The target was a nonstructural protein from Microviridae sp.

Target sequence: MGVHAPSSSIKGHNMTNQMYSIYDEIIQTYNLPFTAINDADAMRMFYNASLNEDTTLHKSPTDFTLYYVAEYNSDTGSYNNITPPKQIIKLTSLNQQNQINE

Starting nanobody (VHH), numbered sequentially along the chain: QVQLQESGGGLVQAGGSLRLSCAASGTITSNYIDGWYRQAPGKQREWVAGITTRGSTKYADFVKGRFTISRDNAKNTVFLQMNSLKPEDTAVYYCNRRDPLRVMEPDPWGKGTQVTVSS

The two are predicted to dock like this:
Amino acid sequence: MGVHAPSSSIKGHNMTNQMYSIYDEIIQTYNLPFTAINDADAMRMFYNASLNEDTTLHKSPTDFTLYYVAEYNSDTGSYNNITPPKQIIKLTSLNQQNQINE
Amino acid sequence: QVQLQESGGGLVQAGGSLRLSCAASGTITSNYIDGWYRQAPGKQREWVAGITTRGSTKYADFVKGRFTISRDNAKNTVFLQMNSLKPEDTAVYYCNRRDPLRVMEPDPWGKGTQVTVSS
């Protein structure tokens, strides 16, 4: 009777619809946006980039904040801006959250 | 790719001055920000000053007019003139050059130059 298949295998609208940017607090500039599945995925990408010792994220983490900036509709190829951009997390807060695992 | 080398550090008495240089070599992109950072033992690296390709400058609050960042494009060199030095300015000073739009990519950093300010 009931549905028993794993969740839907096709999620065209949900795979890469959300767009995020890292805001540099020092120069007050948004970086080129990147896509992520959701806030948690974007935070993981942000944190992982900060682990690379050669990045400014690693060297000066107090300067950076993650924002949700737009949605991308894969059916139409259009963007919808989030105005104003929604602050997700400061890198220092994200590093503090992940301290237990380090 | 781009390689950076700091010079001009040393030992100076409080109230004195130093001029740091950051020479860049290698392939240059068209849009970048040159920055000076410093790191004292046991502390996180902190931003000191920055300059854009168009010459716009910005300074950390602790600078309070004592430092000036500048660039000589012909020599591909960035300078930090440090005046009225205080013992708390003692640190290793690093320069970097980064693409302001691609912060998750690795950036070239210099190896640092030691500045020591004695009382």

Every structure and binding outcome here was computed, and none comes from a measurement.

## Variant 1: R102G

Binder R102, in CDR3, hydrogen-bonded through its backbone to target N31. The R102G variant was predicted to associate with the target less readily than the parent sequence, here the starting nanobody. No reliable bound structure emerged. A backbone bond needs no particular side chain, so glycine may instead have made the loop too flexible.

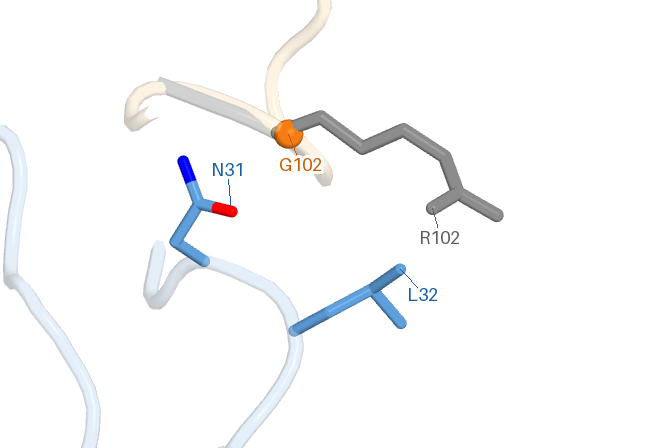
R102G near target N31 and L32, with the old side chain in gray, the new residue in orange and target residues in blue. Dashes in these pictures mark polar contacts in a single prediction; the description keeps to bonds found in a majority of the models.

## Variant 2: I33P

Binder I33, in CDR1, rested against target I27. The predicted effect of I33P on binding, judged against the parent sequence, was a reduction. The variant could not be placed with confidence. Proline may have weakened this hydrophobic contact or distorted the local backbone.

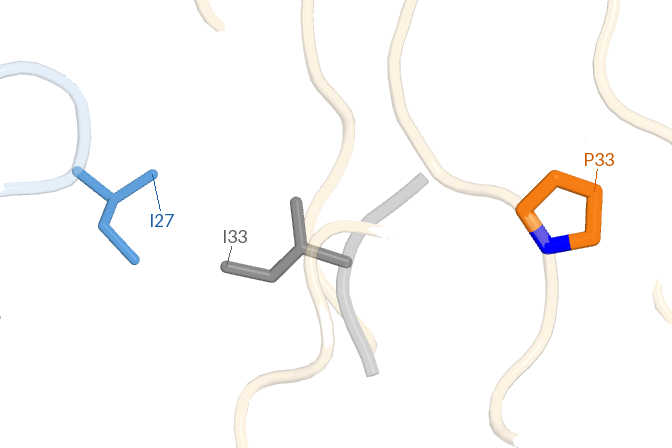
I33P near target I27, with the variant laid onto the earlier design's pose.

## Variant 3: R98H

Binder R98, in CDR3, formed a salt bridge with target D24 and lay against target T56. In the predictions, R98H amounted to a setback from the parent sequence, and its binding mode was uncertain. Histidine is shorter than arginine and mostly neutral, so it probably could not maintain the salt bridge.

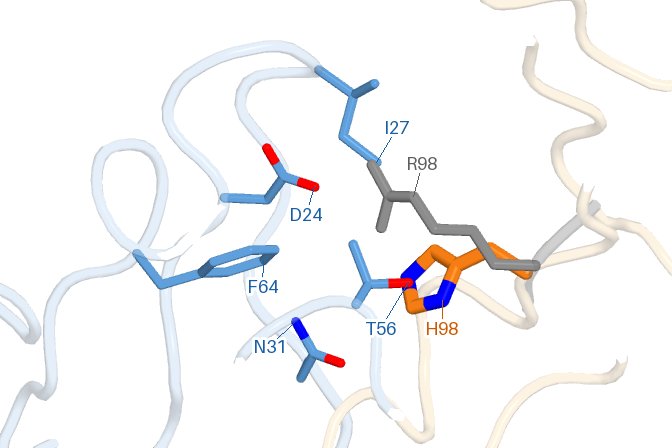
R98H among target D24, I27, N31, T56 and F64.

## Variant 4: R102W

This mutation placed a large aromatic ring at binder R102, whose backbone bonded to target N31. With R102W in place, the target was predicted to be engaged about as well as by the parent sequence, which was retained.

W102 lay against target L32 and F34 but lacked the N31 bond. Target D63 gained a hydrogen bond from binder Y37 and a salt bridge from binder R98. Meanwhile, binder K58 lost its packing with target I26, R98 its packing with target T56, and binder D107 its bond to the T56 backbone. Gains and losses may have cancelled, and arginine appeared dispensable here.

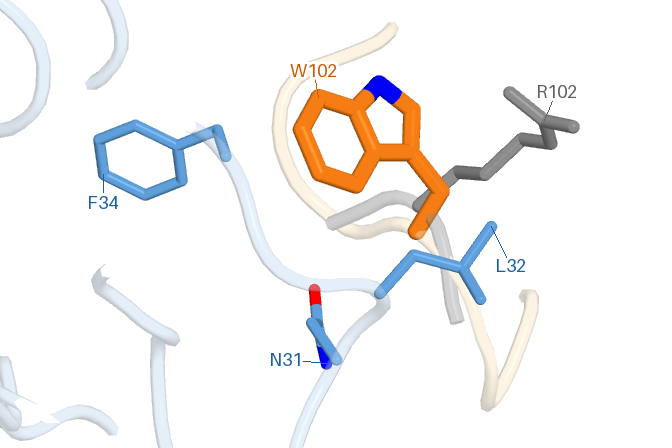
R102W beside target N31, L32 and F34.

## Variant 5: P100W

Binder P100, in CDR3, made a backbone hydrogen bond to target N31. P100W was predicted to impair binding relative to the parent sequence, and it gave no dependable model of the complex. Proline may help shape the loop, or tryptophan may simply have been too bulky.

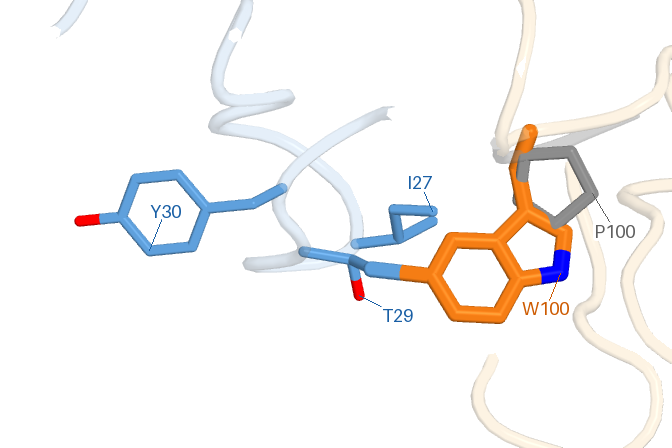
P100W near target I27, T29 and Y30.

## Variant 6: P106G

Binder P106, late in CDR3, sat against target D54. When binding was computed for P106G, the mutation hurt it relative to the parent sequence. The position of the nanobody was unresolved. Glycine offers no side chain for packing and may have loosened the backbone next to binder D107, which bonded to target D54 and T56.

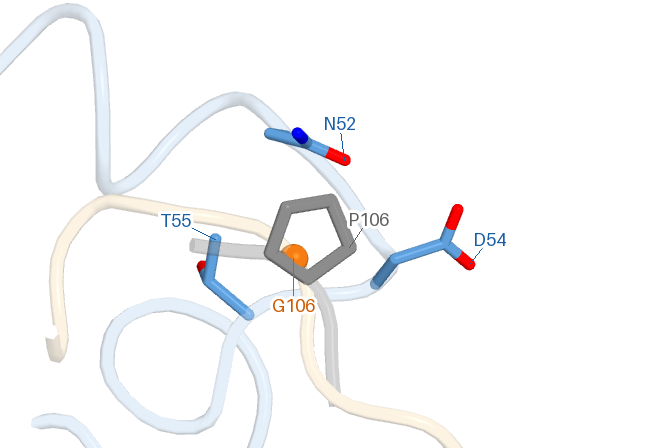
P106G near target N52, D54 and T55.

## Variant 7: P106Y

Here tyrosine replaced binder P106, the compact neighbor of target D54. The P106Y variant was predicted to associate less readily than the parent sequence. No trustworthy arrangement of the two proteins was found. A large ring may fit poorly against this polar target loop.

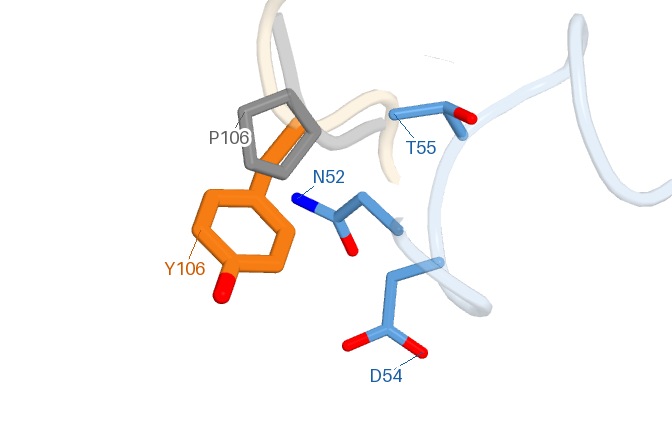
P106Y near target N52, D54 and T55.

## Variant 8: R98K

Lysine kept the positive charge of binder R98, which paired with target D24 and touched target T56. The computed effect of R98K was a reduction in binding from the parent sequence, with no well-defined complex. Charge alone seemed insufficient. The reach and flat, hydrogen-bonding guanidinium group of arginine probably mattered too.

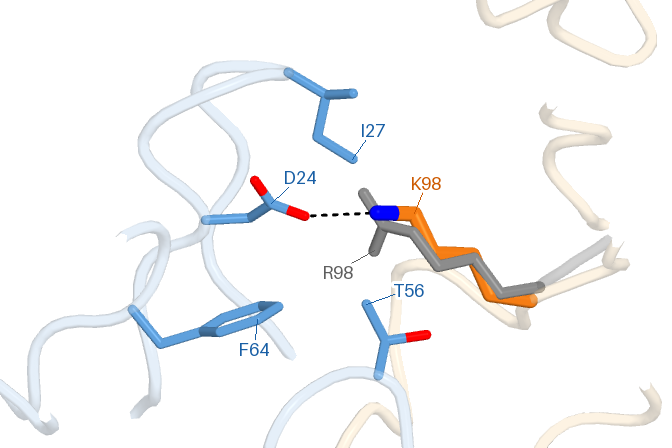
R98K among target D24, I27, T56 and F64.

## Variant 9: D99H

Binder D99, in CDR3, had no persistent contact with the target. D99H came out as a predicted improvement over the parent sequence and was carried forward.

H99 made no lasting contact either, and the backbone bond from binder P100 to target N31 disappeared, so the contacts did not explain the gain. Removing a negative charge may have suited a site containing target D24, D54 and D63, or the loop's preferred shape may have changed.

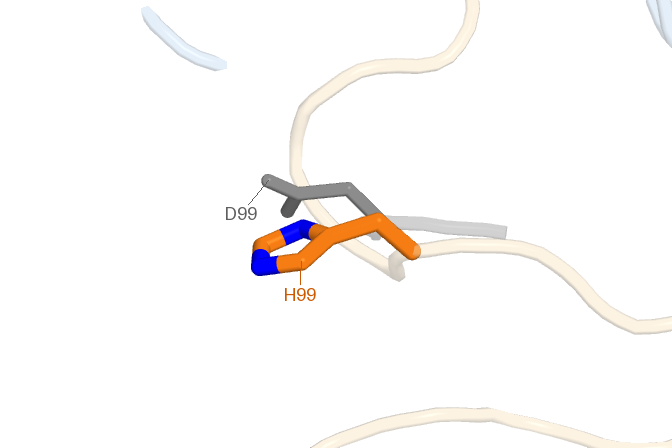
D99H, with no target residue close enough to be drawn.

## Variant 10: P106R

On the parent sequence, now carrying D99H, arginine replaced binder P106 beside target D54. With P106R in place, the modelled target was engaged less well than by the parent sequence.

R106 touched target N52 and D54 and formed a salt bridge with D54, so the new contacts did not account for the decline. The ion pair may not have repaid the cost of ordering and desolvating a long side chain.

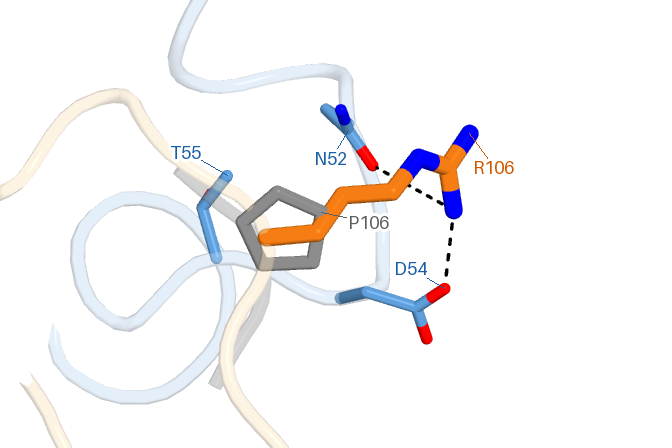
P106R beside target N52, D54 and T55.

## Variant 11: L101I

Binder L101, in CDR3, lay against target L32, and their backbones were hydrogen-bonded. L101I left predicted binding near that of the parent sequence and was not adopted.

I101 kept both interactions. Binder Y37 gained a hydrogen bond and binder R98 a salt bridge to target D63, while target T56 lost its bond to binder N96 and its packing with R98. Either aliphatic isomer seemed able to cover L32 without disturbing the backbone pairing.

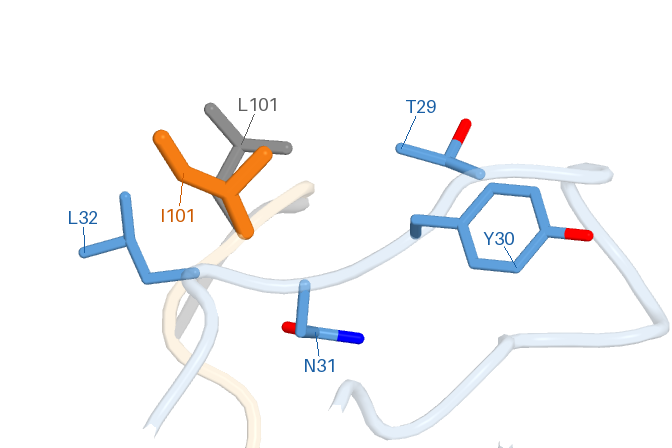
L101I beside target T29, Y30, N31 and L32.

## Variant 12: R98Y

Tyrosine replaced binder R98, the partner of target D24 and T56. When binding was computed for R98Y, the mutation hurt it severely compared with the parent sequence. The bound structure could not be established. Tyrosine offers bulk and a hydroxyl, but it cannot form the salt bridge that appeared to anchor this region.

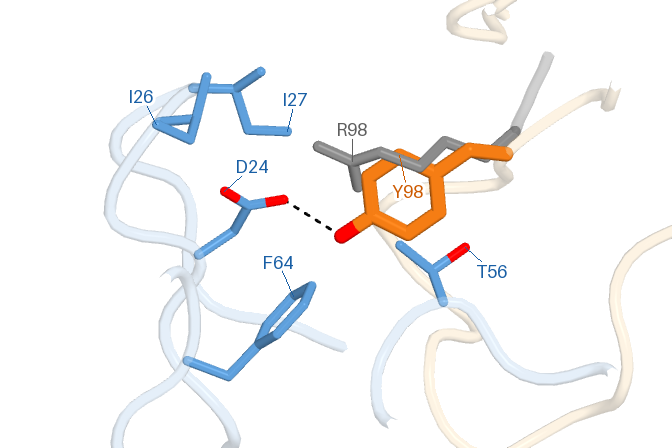
R98Y among target D24, I26, I27, T56 and F64.

## Variant 13: D107N

Binder D107, in CDR3, paired backbone to backbone with target D54 and hydrogen-bonded to both the backbone and side chain of target T56. The D107N variant was predicted to associate more readily than the parent sequence, and the mutation was carried forward alongside D99H.

N107 preserved the same bonds. Asparagine has nearly the shape of aspartate without its charge, so it may have eased repulsion from target D54 or been less costly to bury.

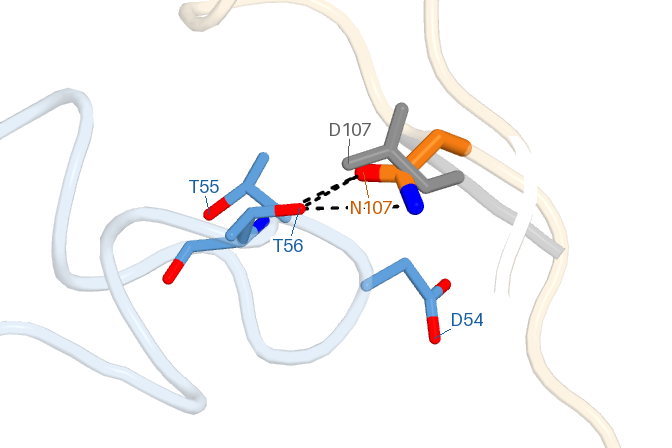
D107N beside target D54, T55 and T56.

## Variant 14: V103I

Binder V103, in CDR3, nestled among target I22, N31, L57 and F64, with a backbone hydrogen bond to N31. Judged against the parent sequence, the predicted effect of V103I on binding was an improvement, and it joined D99H+D107N.

I103 retained those contacts and also reached target T56. Its extra carbon probably filled this largely hydrophobic pocket more completely while keeping the β-branched shape of valine.

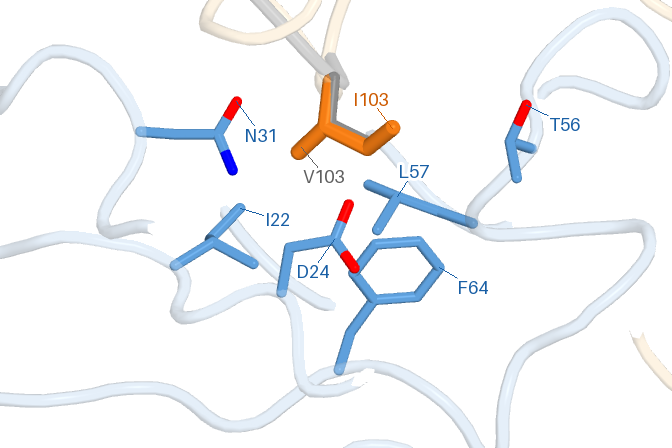
V103I among target I22, D24, N31, T56, L57 and F64.

## Variant 15: R98S

Serine replaced binder R98, which still bridged to target D24 and leaned on target T56. R98S was a large predicted setback from the parent sequence and yielded no credible complex. A short, neutral side chain probably gave up both interactions, in keeping with the other substitutions here.

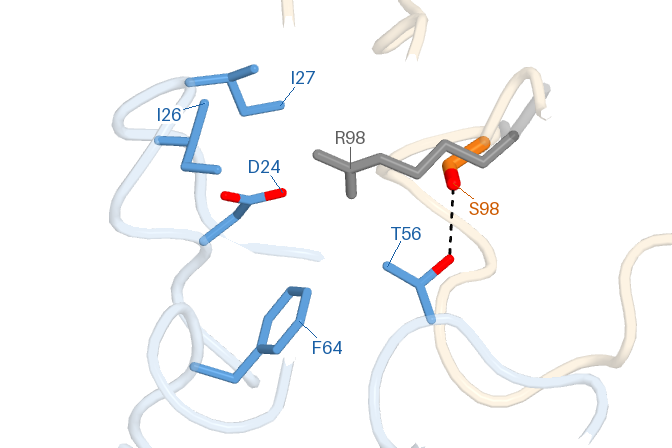
R98S among target D24, I26, I27, T56 and F64.

## Variant 16: P106S

Serine was also tried at binder P106, which rested on target D54. With P106S in place, the target was predicted to be engaged about as well as by the parent sequence, so proline stayed.

S106 kept the D54 contact and added a hydrogen bond to target N52. The proline ring therefore seemed inessential. Together with the glycine, tyrosine and arginine variants, this suggested a preference for a small side chain over a large one or none.

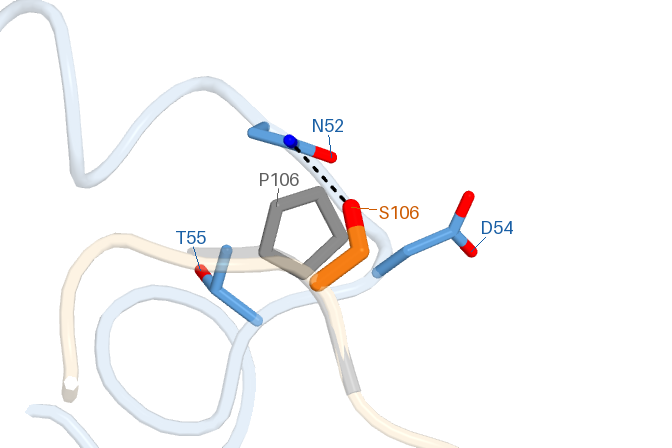
P106S beside target N52, D54 and T55.

## Variant 17: N107S

Binder N107 bonded to the backbone of target D54 and to the backbone and side chain of target T56. N107S was predicted to impair binding sharply relative to the parent sequence, and the model settled on no clear binding mode. Serine is neutral too, but probably too short to reproduce the T56 bonds made by aspartate and asparagine.

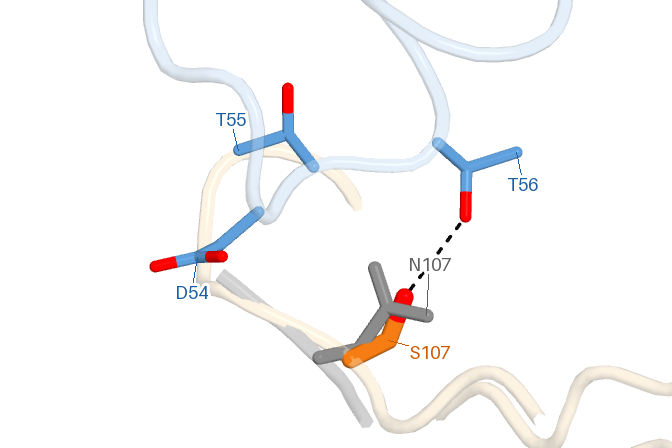
N107S beside target D54, T55 and T56.

## Overall best design

The best design was D99H+V103I+D107N. It was predicted to bind far better than the starting nanobody, although its modelled interface was only moderately confident.

Final sequence: QVQLQESGGGLVQAGGSLRLSCAASGTITSNYIDGWYRQAPGKQREWVAGITTRGSTKYADFVKGRFTISRDNAKNTVFLQMNSLKPEDTAVYYCNRRHPLRIMEPNPWGKGTQVTVSS

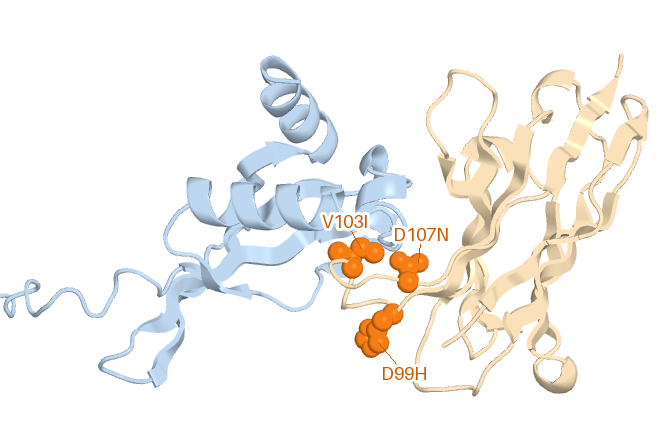
The final complex, with the target in pale blue, the binder in pale orange and side chains that differ from the start as orange spheres.

## What the predictions favor

CDR3 carried most of the modelled interface. The predictions favored arginine at binder position 98 to pair with target D24, isoleucine at 103 for the pocket lined by target I22, L57 and F64, and asparagine at 107 to bond with target D54 and T56. Histidine was preferred to aspartate at 99, despite making no steady contact. Binder position 101 accepted leucine or isoleucine against target L32, 102 accepted arginine or tryptophan, and 106 suited proline or serine.

Binder M104 added hydrophobic contact with target I22, F34 and A49, and framework residues W47 and W109 touched target I26 and T56/K59, respectively. These positions were never varied, so their importance remained untested.

The predictions argued against replacing binder R98, even with lysine, and against serine at 107, glycine at 102 or 106, large side chains at 106, tryptophan at 100 and proline at 33. At the contacting positions, they favored small adjustments of shape or charge that preserved the existing hydrogen bonds.